The target is an Fe-S metabolism associated domain-containing protein from Alphaproteobacteria.

Target sequence: MRWAARRAILSFMDPDIQDLIDAFAALPGWEERYALLIDMGRALPPMDPALRTEGARVRGCTSNVWMVGGVKDGRFRFIADSDAQIVRGLIALLRELLHDRPAEEVAAADVEGVFAALGLAQHISASRRNGFSAMLARARDMAASG

Starting minibinder: VATLEEIERNYERGNPRRAARLFREWLRSPEGQEEFAEAFRRDIREGLAIYRFRRRVLREARRQ

Backbone model:
């Protein structure tokens, strides 16, 4: 696993993102990394059921995923939720990377590189990885529309 | 590099910004990384508790 070679690509990341990568890299194996991701998702606030509308649904996900967000005062903010524990973990990761950031930075953020650096991609199913990509595309679209 | 116990003392004594700085330094140090990994090896719940504590420290530091 060559996670160290990927760290240089993340040059504009705030120190908390680098700390997250370092935490995952310190773990002994994929099971611990997976458990950490799930635990991050447990801290995600549940979305108000009234906001779980059909319009908030993220298409292309095999589980139920809702996402609402936009740009206010130049900053992208969003909330999201899912009925799947691993997807809630992926949402928590997206929030660490994108939430409350300048909208122009959301488009430039190397989210795919950070996800690869966590060393989990081959242990998350293809459908879950596709769901992550769909959520990312939706977030980028929301940030660009504001 | 401060120990995890020193970080806890700073946080509990109302110094969350200092605790956060020490925690960041700890996690980047070889000693901290090995201590973190060892907690997971002993018991995954122990490792997760350290990570949750880190999140509490960072959240409180931002409020100040």
């Amino acid at each position: 696993m060559r996670w160290a070679a990927r760290r240089a690509i993340l040059s504009f990341m705030d120190p908390d993102i680098q700390d997250l990568i370092d935490a995952f890299a310190a773990l002994p194996g994929w099971e611990e990394r997976y458990a950490l991701l799930i635990d991050m998702g447990r801290a995600l606030p549940p979305m108000d059921p009234a906001l779980r509308t059909e319009g908030a649904r993220v298409r292309g996900c095999t589980s139920n995923v809702w996402m609402v967000g936009g740009v206010k005062d130049g900053r992208f903010r969003f909330i999201a939720d899912s009925d799947a524990q691993i997807v809630r973990g992926l949402i928590a990761l997206l929030r660490e990377l994108l939430h409350d950031r300048p909208a122009e930075e959301v488009a430039a953020a190397d989210v795919e590189g950070v996800f690869a650096a966590l060393g989990l991609a081959q242990h998350i199913s293809a459908s879950r990885r596709n769901g992550f990509s769909a959520m990312l595309a939706r977030a980028r679209d929301m940030a660009a529309s504001g | 590099v401060a120990t995890l116990e020193e970080i806890e003392r700073n946080y509990e004594r109302g110094n969350p910004r200092r605790a956060a700085r020490l925690f960041r330094e700890w996690l980047r140090s070889p000693e901290g990384q090995e201590e973190f990994a060892e907690a997971f090896r002993r018991d995954i719940r122990e490792g997760l508790a350290i990570y949750r504590f880190r999140r509490r420290v960072l959240r409180e530091a931002r409020r100040q």

All structures and outcomes described here were predicted by computer, and none was measured in an experiment.

## Design 1: Leu58→Asn

The starting binder served as the first reference. Leu58→Asn replaced a residue on its fourth helix that only grazed the target's Asp16. The modelled interface deteriorated, and the edit was dropped. The variant could not be placed reliably on the target, and so faint an original contact did little to explain the loss.

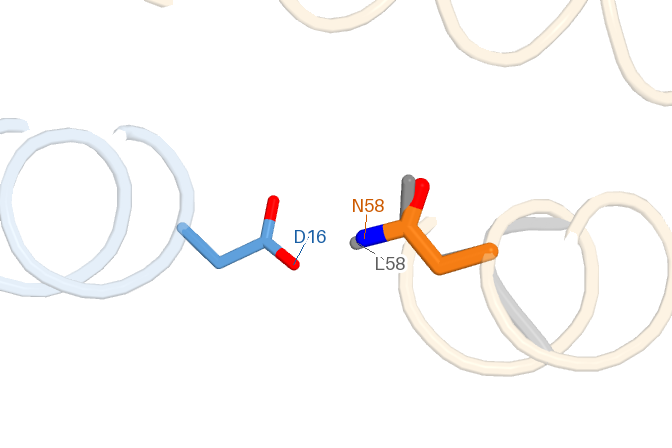
Leu58→Asn near target Asp16, overlaid on the reference pose, with the old side chain gray, the new one orange and target residues blue. In every panel, a dashed line is a polar contact in that particular model; the description keeps to bonds found in a majority of the models.

## Design 2: Glu8→Arg and Arg54→Tyr

The binder's Glu8, on helix 1, had no stable contact with the target, while Arg54, on helix 4, formed a salt bridge with target Asp19. With Glu8→Arg and Arg54→Tyr, the modelled interface improved, and this design became the reference.

Tyr54 lay against target Asp19 and Ala23 and hydrogen-bonded to the Asp19 backbone. Among other shifts, binder Arg28 gained a salt bridge to target Asp22. Arg8 made no lasting contact, so a ring covering the target helix seemed the likelier cause, although neither edit was tried alone.

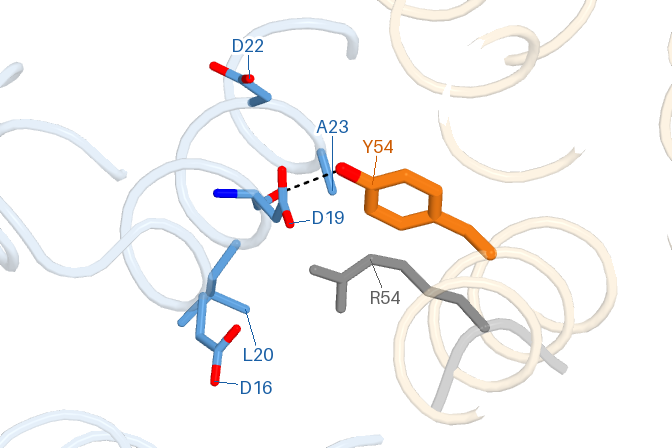
Arg54→Tyr with target Asp16, Asp19, Leu20, Asp22 and Ala23.

## Design 3: Leu48→Phe

Leu48→Phe enlarged a helix 4 side chain that rested on the target's Ala35, Leu36 and Asp39. The modelled interface improved, and the edit joined the reference.

Phe48 kept the same neighbours, probably covering them more fully with its broad ring. Binder Tyr51 now reached target Phe24, and binder Arg55 engaged target Asp16 and Leu20, though the binder's Arg28 lost its salt bridge.

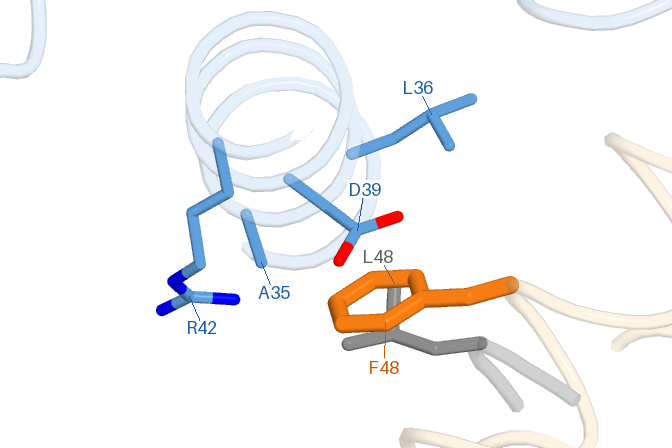
Leu48→Phe with target Ala35, Leu36, Asp39 and Arg42.

## Design 4: Phe36→Asn and Leu58→Ile

Phe36→Asn removed a helix 3 ring that lay on target Ala26 and Leu27, and Leu58→Ile reshaped a side chain touching target Asp19. The modelled interface deteriorated sharply, so neither was kept. No dependable pose emerged. Losing nonpolar cover over target Leu27 was a plausible cause, but the two edits could not be separated.

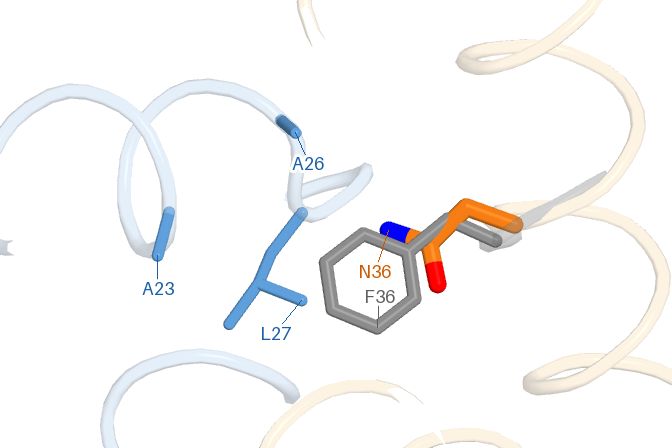
Phe36→Asn with target Ala23, Ala26 and Leu27.

## Design 5: Ala37→Glu

Ala37, on binder helix 3, sat against Pro28 in a target loop. After Ala37→Glu, the modelled interface deteriorated greatly, and the reference stood. The binder's position became uncertain, perhaps because a spot suited to a methyl group could not accommodate a longer, charged side chain.

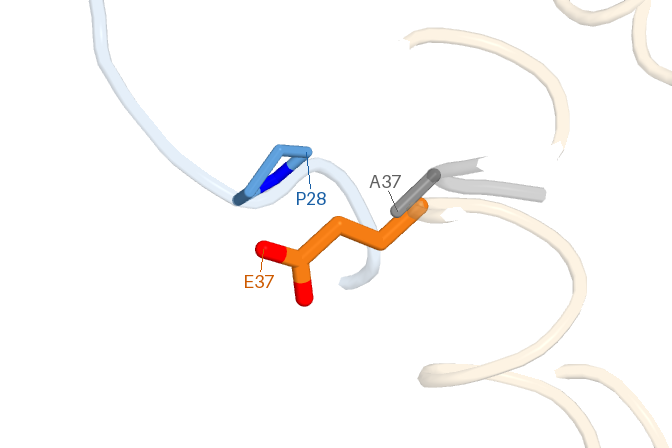
Ala37→Glu beside target Pro28.

## Design 6: Arg55→Met

Arg55→Met altered a helix 4 residue that formed salt bridges with target Asp16 and Glu96 and leaned on target Leu20. The modelled interface deteriorated severely, and the edit was discarded. There was no reliable pose to inspect. Methionine is long and flexible like arginine but uncharged, which suggested that the positive charge mattered.

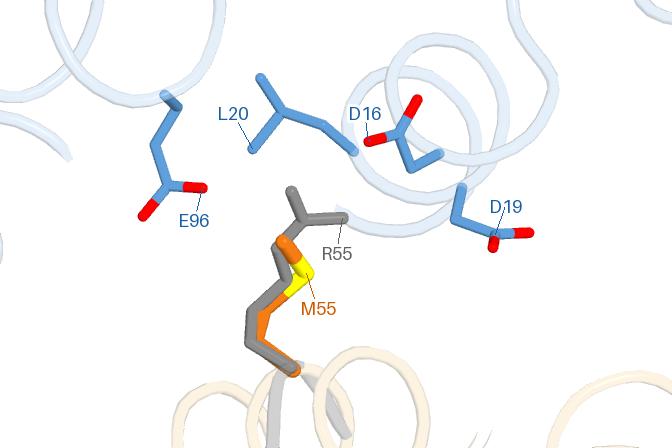
Arg55→Met with target Asp16, Asp19, Leu20 and Glu96.

## Design 7: Phe40→Asp and Arg52→Asn

On binder helix 3, Phe40 touched target Leu27 and Glu32, and on helix 4, Arg52 paired with target Asp39. Under Phe40→Asp and Arg52→Asn, the modelled interface deteriorated steeply, leaving the reference unchanged.

No convincing complex was predicted. One edit put a negative charge near the target's Glu32 and the other removed a salt bridge, so either could have been responsible.

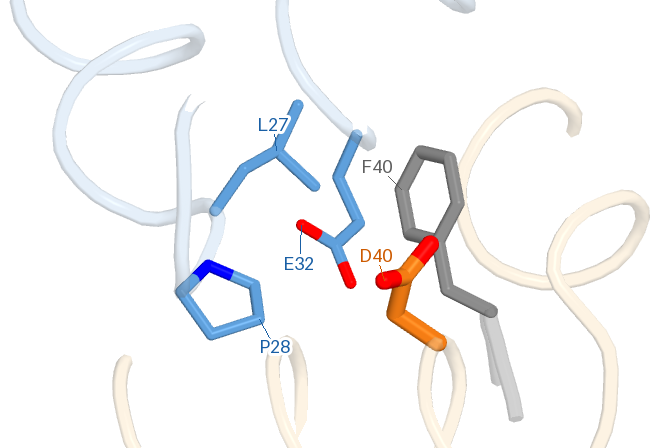
Phe40→Asp with target Leu27, Pro28 and Glu32.

## Design 8: Ala37→Arg and Tyr51→Phe

Ala37→Arg lengthened the side chain facing target Pro28. Tyr51→Phe took the hydroxyl from a helix 4 ring set among target Leu20, Ala23, Phe24, Leu36 and Met40. The modelled interface deteriorated greatly, and both edits were dropped.

The binder had no trustworthy placement. Crowding at position 37 would fit the glutamate result too, but a role for the hydroxyl could not be excluded.

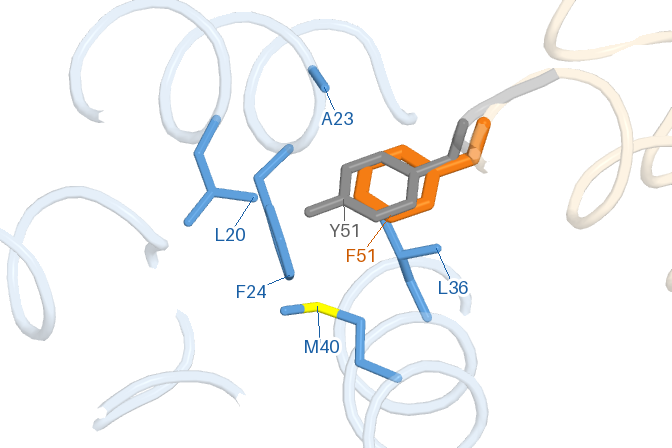
Tyr51→Phe with target Leu20, Ala23, Phe24, Leu36 and Met40.

## Design 9: Arg24→Gly

Arg24→Gly removed a helix 2 side chain that lay against target Asp19 and formed a salt bridge with it. The modelled interface deteriorated sharply, so arginine stayed. The pose was unresolved. Besides losing the charge pair, the binder may have suffered from glycine's tendency to loosen helices.

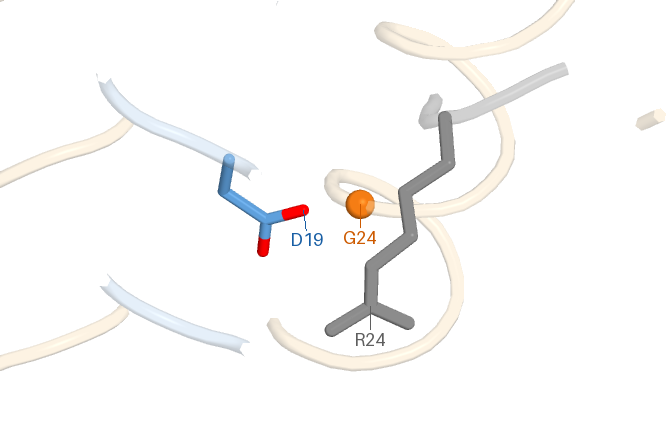
Arg24→Gly beside target Asp19.

## Design 10: Phe40→Lys

Phe40→Lys put a positive charge where the binder's ring had met target Leu27 and Glu32. The modelled interface deteriorated severely, and the edit was not retained. No clear pose formed. Lysine could in principle pair with the glutamate, but this site apparently depended more on a broad nonpolar surface.

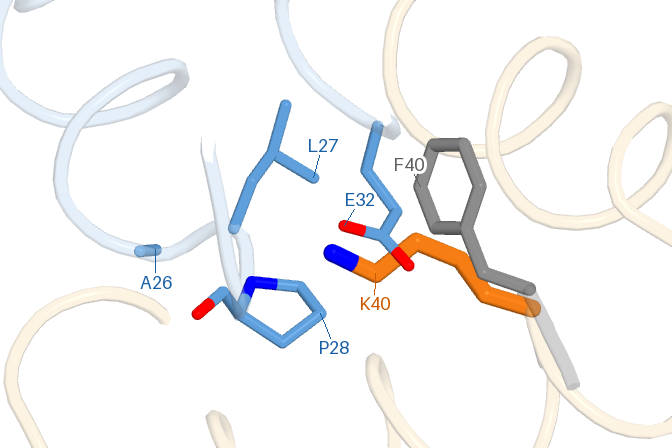
Phe40→Lys overlaid on the reference pose, with target Ala26, Leu27, Pro28 and Glu32.

## Design 11: Leu58→Asn

Leu58→Asn was now made in a binder carrying Arg8, Phe48 and Tyr54, where the leucine rested on target Asp19. The modelled interface improved greatly, making this design the reference.

Asn58 still touched target Asp19. Binder Arg59 gained a salt bridge to target Asp16, and binder Leu27 met target Asp22. Meanwhile, the binder's Arg24 lost its salt bridge, and its Tyr51 lost contact with target Phe24 and Met40. A small polar amide may have suited this acidic patch once the earlier edits had adjusted the fit. The same edit had hurt in design 1, so its effect depended on the surrounding sequence.

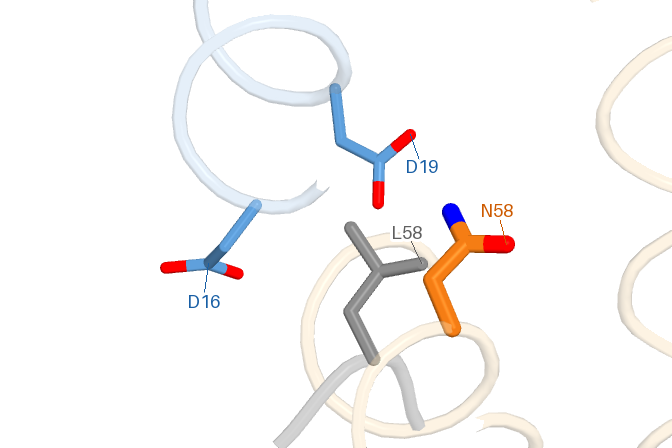
Leu58→Asn with target Asp16 and Asp19.

## Design 12: Phe48→Asp and Arg59→His

Phe48→Asp replaced the ring over target Ala35, Leu36 and Asp39, while Arg59→His replaced a helix 4 partner of target Asp16 and Glu96. Together they made the modelled interface deteriorate steeply, and neither was kept.

Asp48 lost the nonpolar contacts and sat close to the like charge of target Asp39. His59 merely brushed target Asp16, without the salt bridges. Both changes probably contributed.

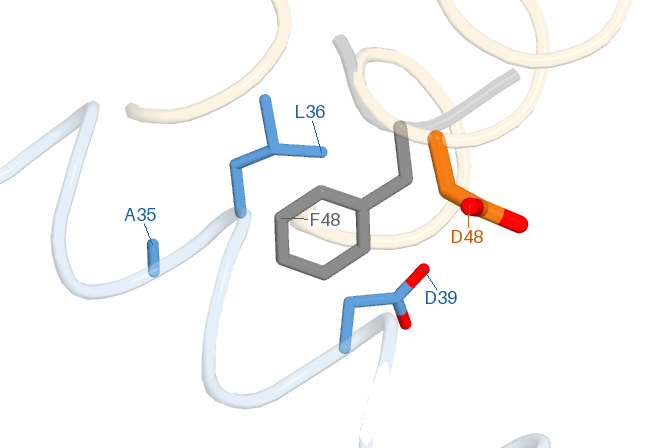
Phe48→Asp with target Ala35, Leu36 and Asp39.

## Design 13: Gln33→Arg

Gln33→Arg changed a helix 3 residue touching target Ala26. The modelled interface was essentially unchanged, and the reference kept glutamine. Arg33 made the same contact and found no salt bridge, which may be why its charge added nothing.

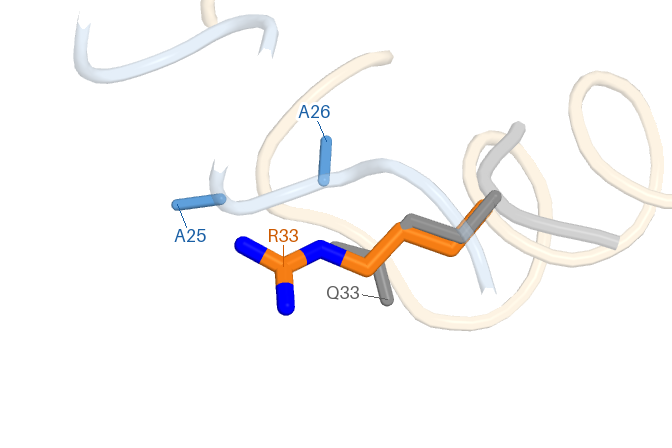
Gln33→Arg with target Ala25 and Ala26.

## Design 14: Phe48→His

Phe48→His put a smaller, more polar ring in place of the one covering target Ala35, Leu36 and Asp39. The modelled interface deteriorated, so phenylalanine stayed. His48 hydrogen-bonded to target Asp39 but no longer reached Ala35 or Leu36. The new bond apparently did not repay the lost nonpolar packing.

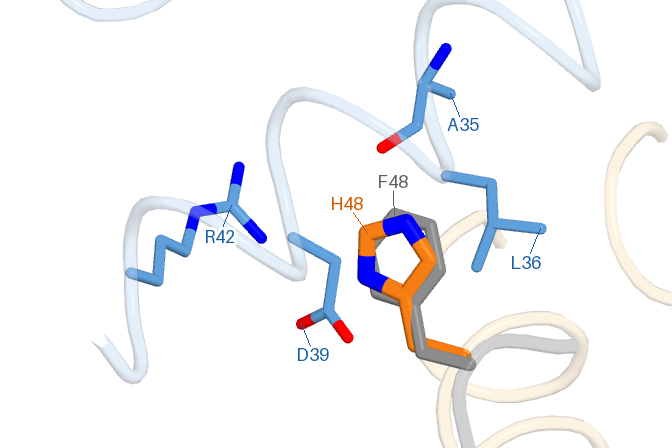
Phe48→His with target Ala35, Leu36, Asp39 and Arg42.

## Design 15: Phe36→Ile and Phe40→Tyr

The binder's Phe36 lay on target Ala26 and Leu27, and its Phe40 on target Leu27 and Glu32. With Phe36→Ile and Phe40→Tyr, the modelled interface held about level, and the reference stood.

Ile36 only skimmed the old partners, Tyr40 preserved its predecessor's contacts, and binder Tyr51 regained target Met40. Keeping position 36 nonpolar and position 40 aromatic seemed sufficient.

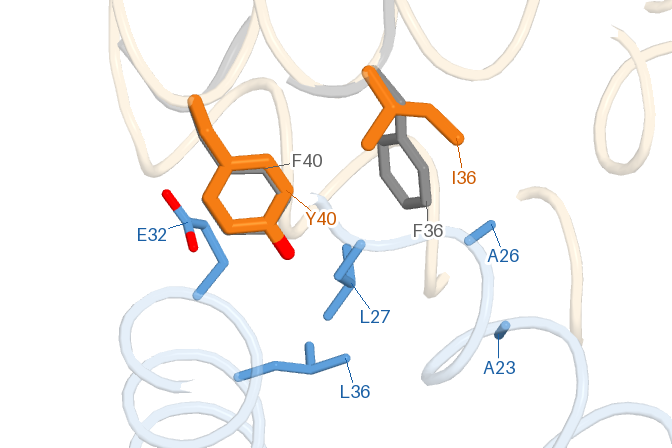
Phe40→Tyr and Phe36→Ile with target Ala23, Ala26, Leu27, Glu32 and Leu36.

## Design 16: Arg55→Glu

Arg55→Glu reversed the charge of the binder residue that bridged target Asp16 and Glu96 and touched target Leu20. The modelled interface deteriorated greatly, and the edit was discarded. No credible pose remained. Repulsion was likely, although the methionine result suggested that losing arginine was damaging enough.

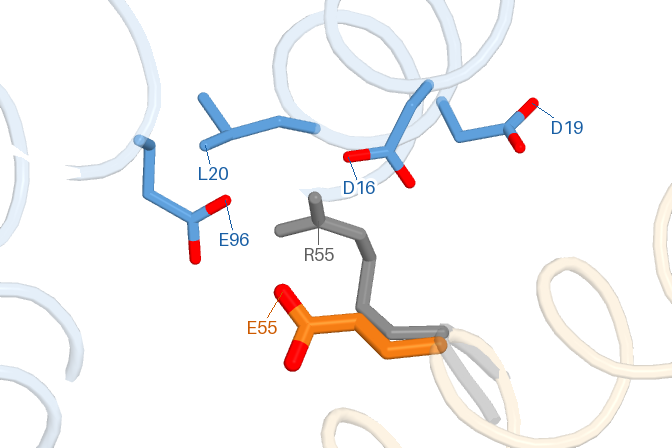
Arg55→Glu overlaid on the reference pose, with target Asp16, Asp19, Leu20 and Glu96.

## Design 17: Tyr51→Ile and Asn58→His

Tyr51→Ile removed the ring against target Ala23 and Leu36, and Asn58→His enlarged the side chain on target Asp19. The modelled interface deteriorated sharply, and both were dropped. The binder could not be positioned with confidence. Isoleucine may have been too short to span the target helices, but its effect was not isolated.

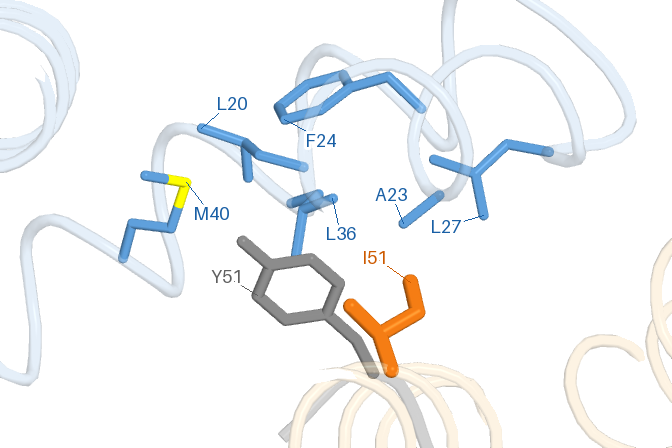
Tyr51→Ile with target Leu20, Ala23, Phe24, Leu27, Leu36 and Met40.

## Design 18: Gln33→Met

Gln33→Met made the binder side chain against target Ala26 nonpolar. The modelled interface deteriorated severely, and the reference was retained. Met33 still touched that alanine, while binder Arg59 lost its packing against target Asp16. These small changes did not explain so large a decline.

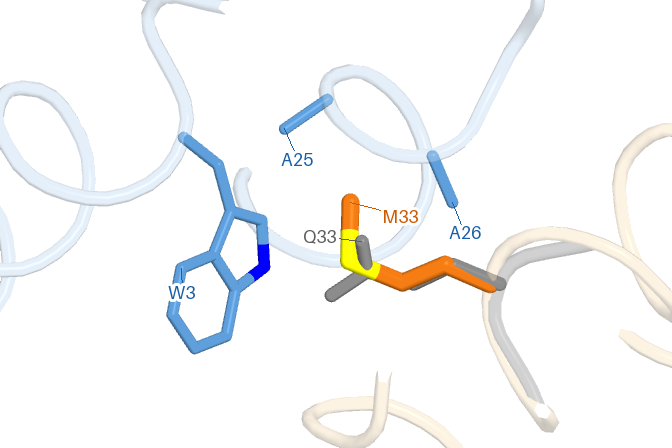
Gln33→Met with target Trp3, Ala25 and Ala26, the reference binder overlaid on the new pose.

## The best design and what the predictions favored

Design 11 was the best overall, with a modelled interface greatly improved over the start. It carried Glu8→Arg, Leu48→Phe, Arg54→Tyr and Leu58→Asn.

Final sequence: VATLEEIRRNYERGNPRRAARLFREWLRSPEGQEEFAEAFRRDIREGFAIYRFYRRVNREARRQ

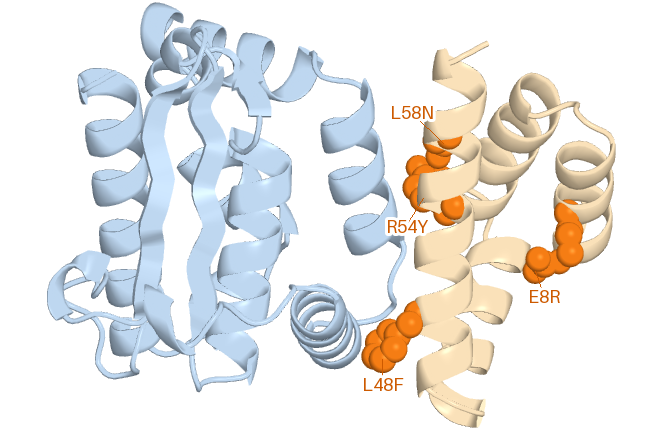
The final complex, with the target pale blue, the binder pale orange and side chains that differ from the start as orange spheres.

The predictions favored aromatic side chains on binder helix 4: Phe48 over target Ala35 and Leu36, Tyr51 on target Ala23 and Leu36, and Tyr54 on target Asp19 and Ala23. Around them, binder arginines met target acids, with Arg52 at Asp39, Arg55 and Arg59 at Asp16 and Glu96, and Arg62 at Asp16 and Asp19. Of these arginines, only Arg55 was tested alone. Binder Asn58 was favored only after the other edits were in place.

Near the target's Ala26, Leu27 and Pro28, the predictions favored a binder helix 3 with a nonpolar residue at 36, a small alanine at 37 and an aromatic ring at 40. Position 33 accepted glutamine or arginine, but not methionine.

On this computed evidence, the binder changes to avoid were acids facing the target's acids, charged side chains at 37 or 40, smaller polar ones at 48, glycine at 24 and the loss of arginine at 55.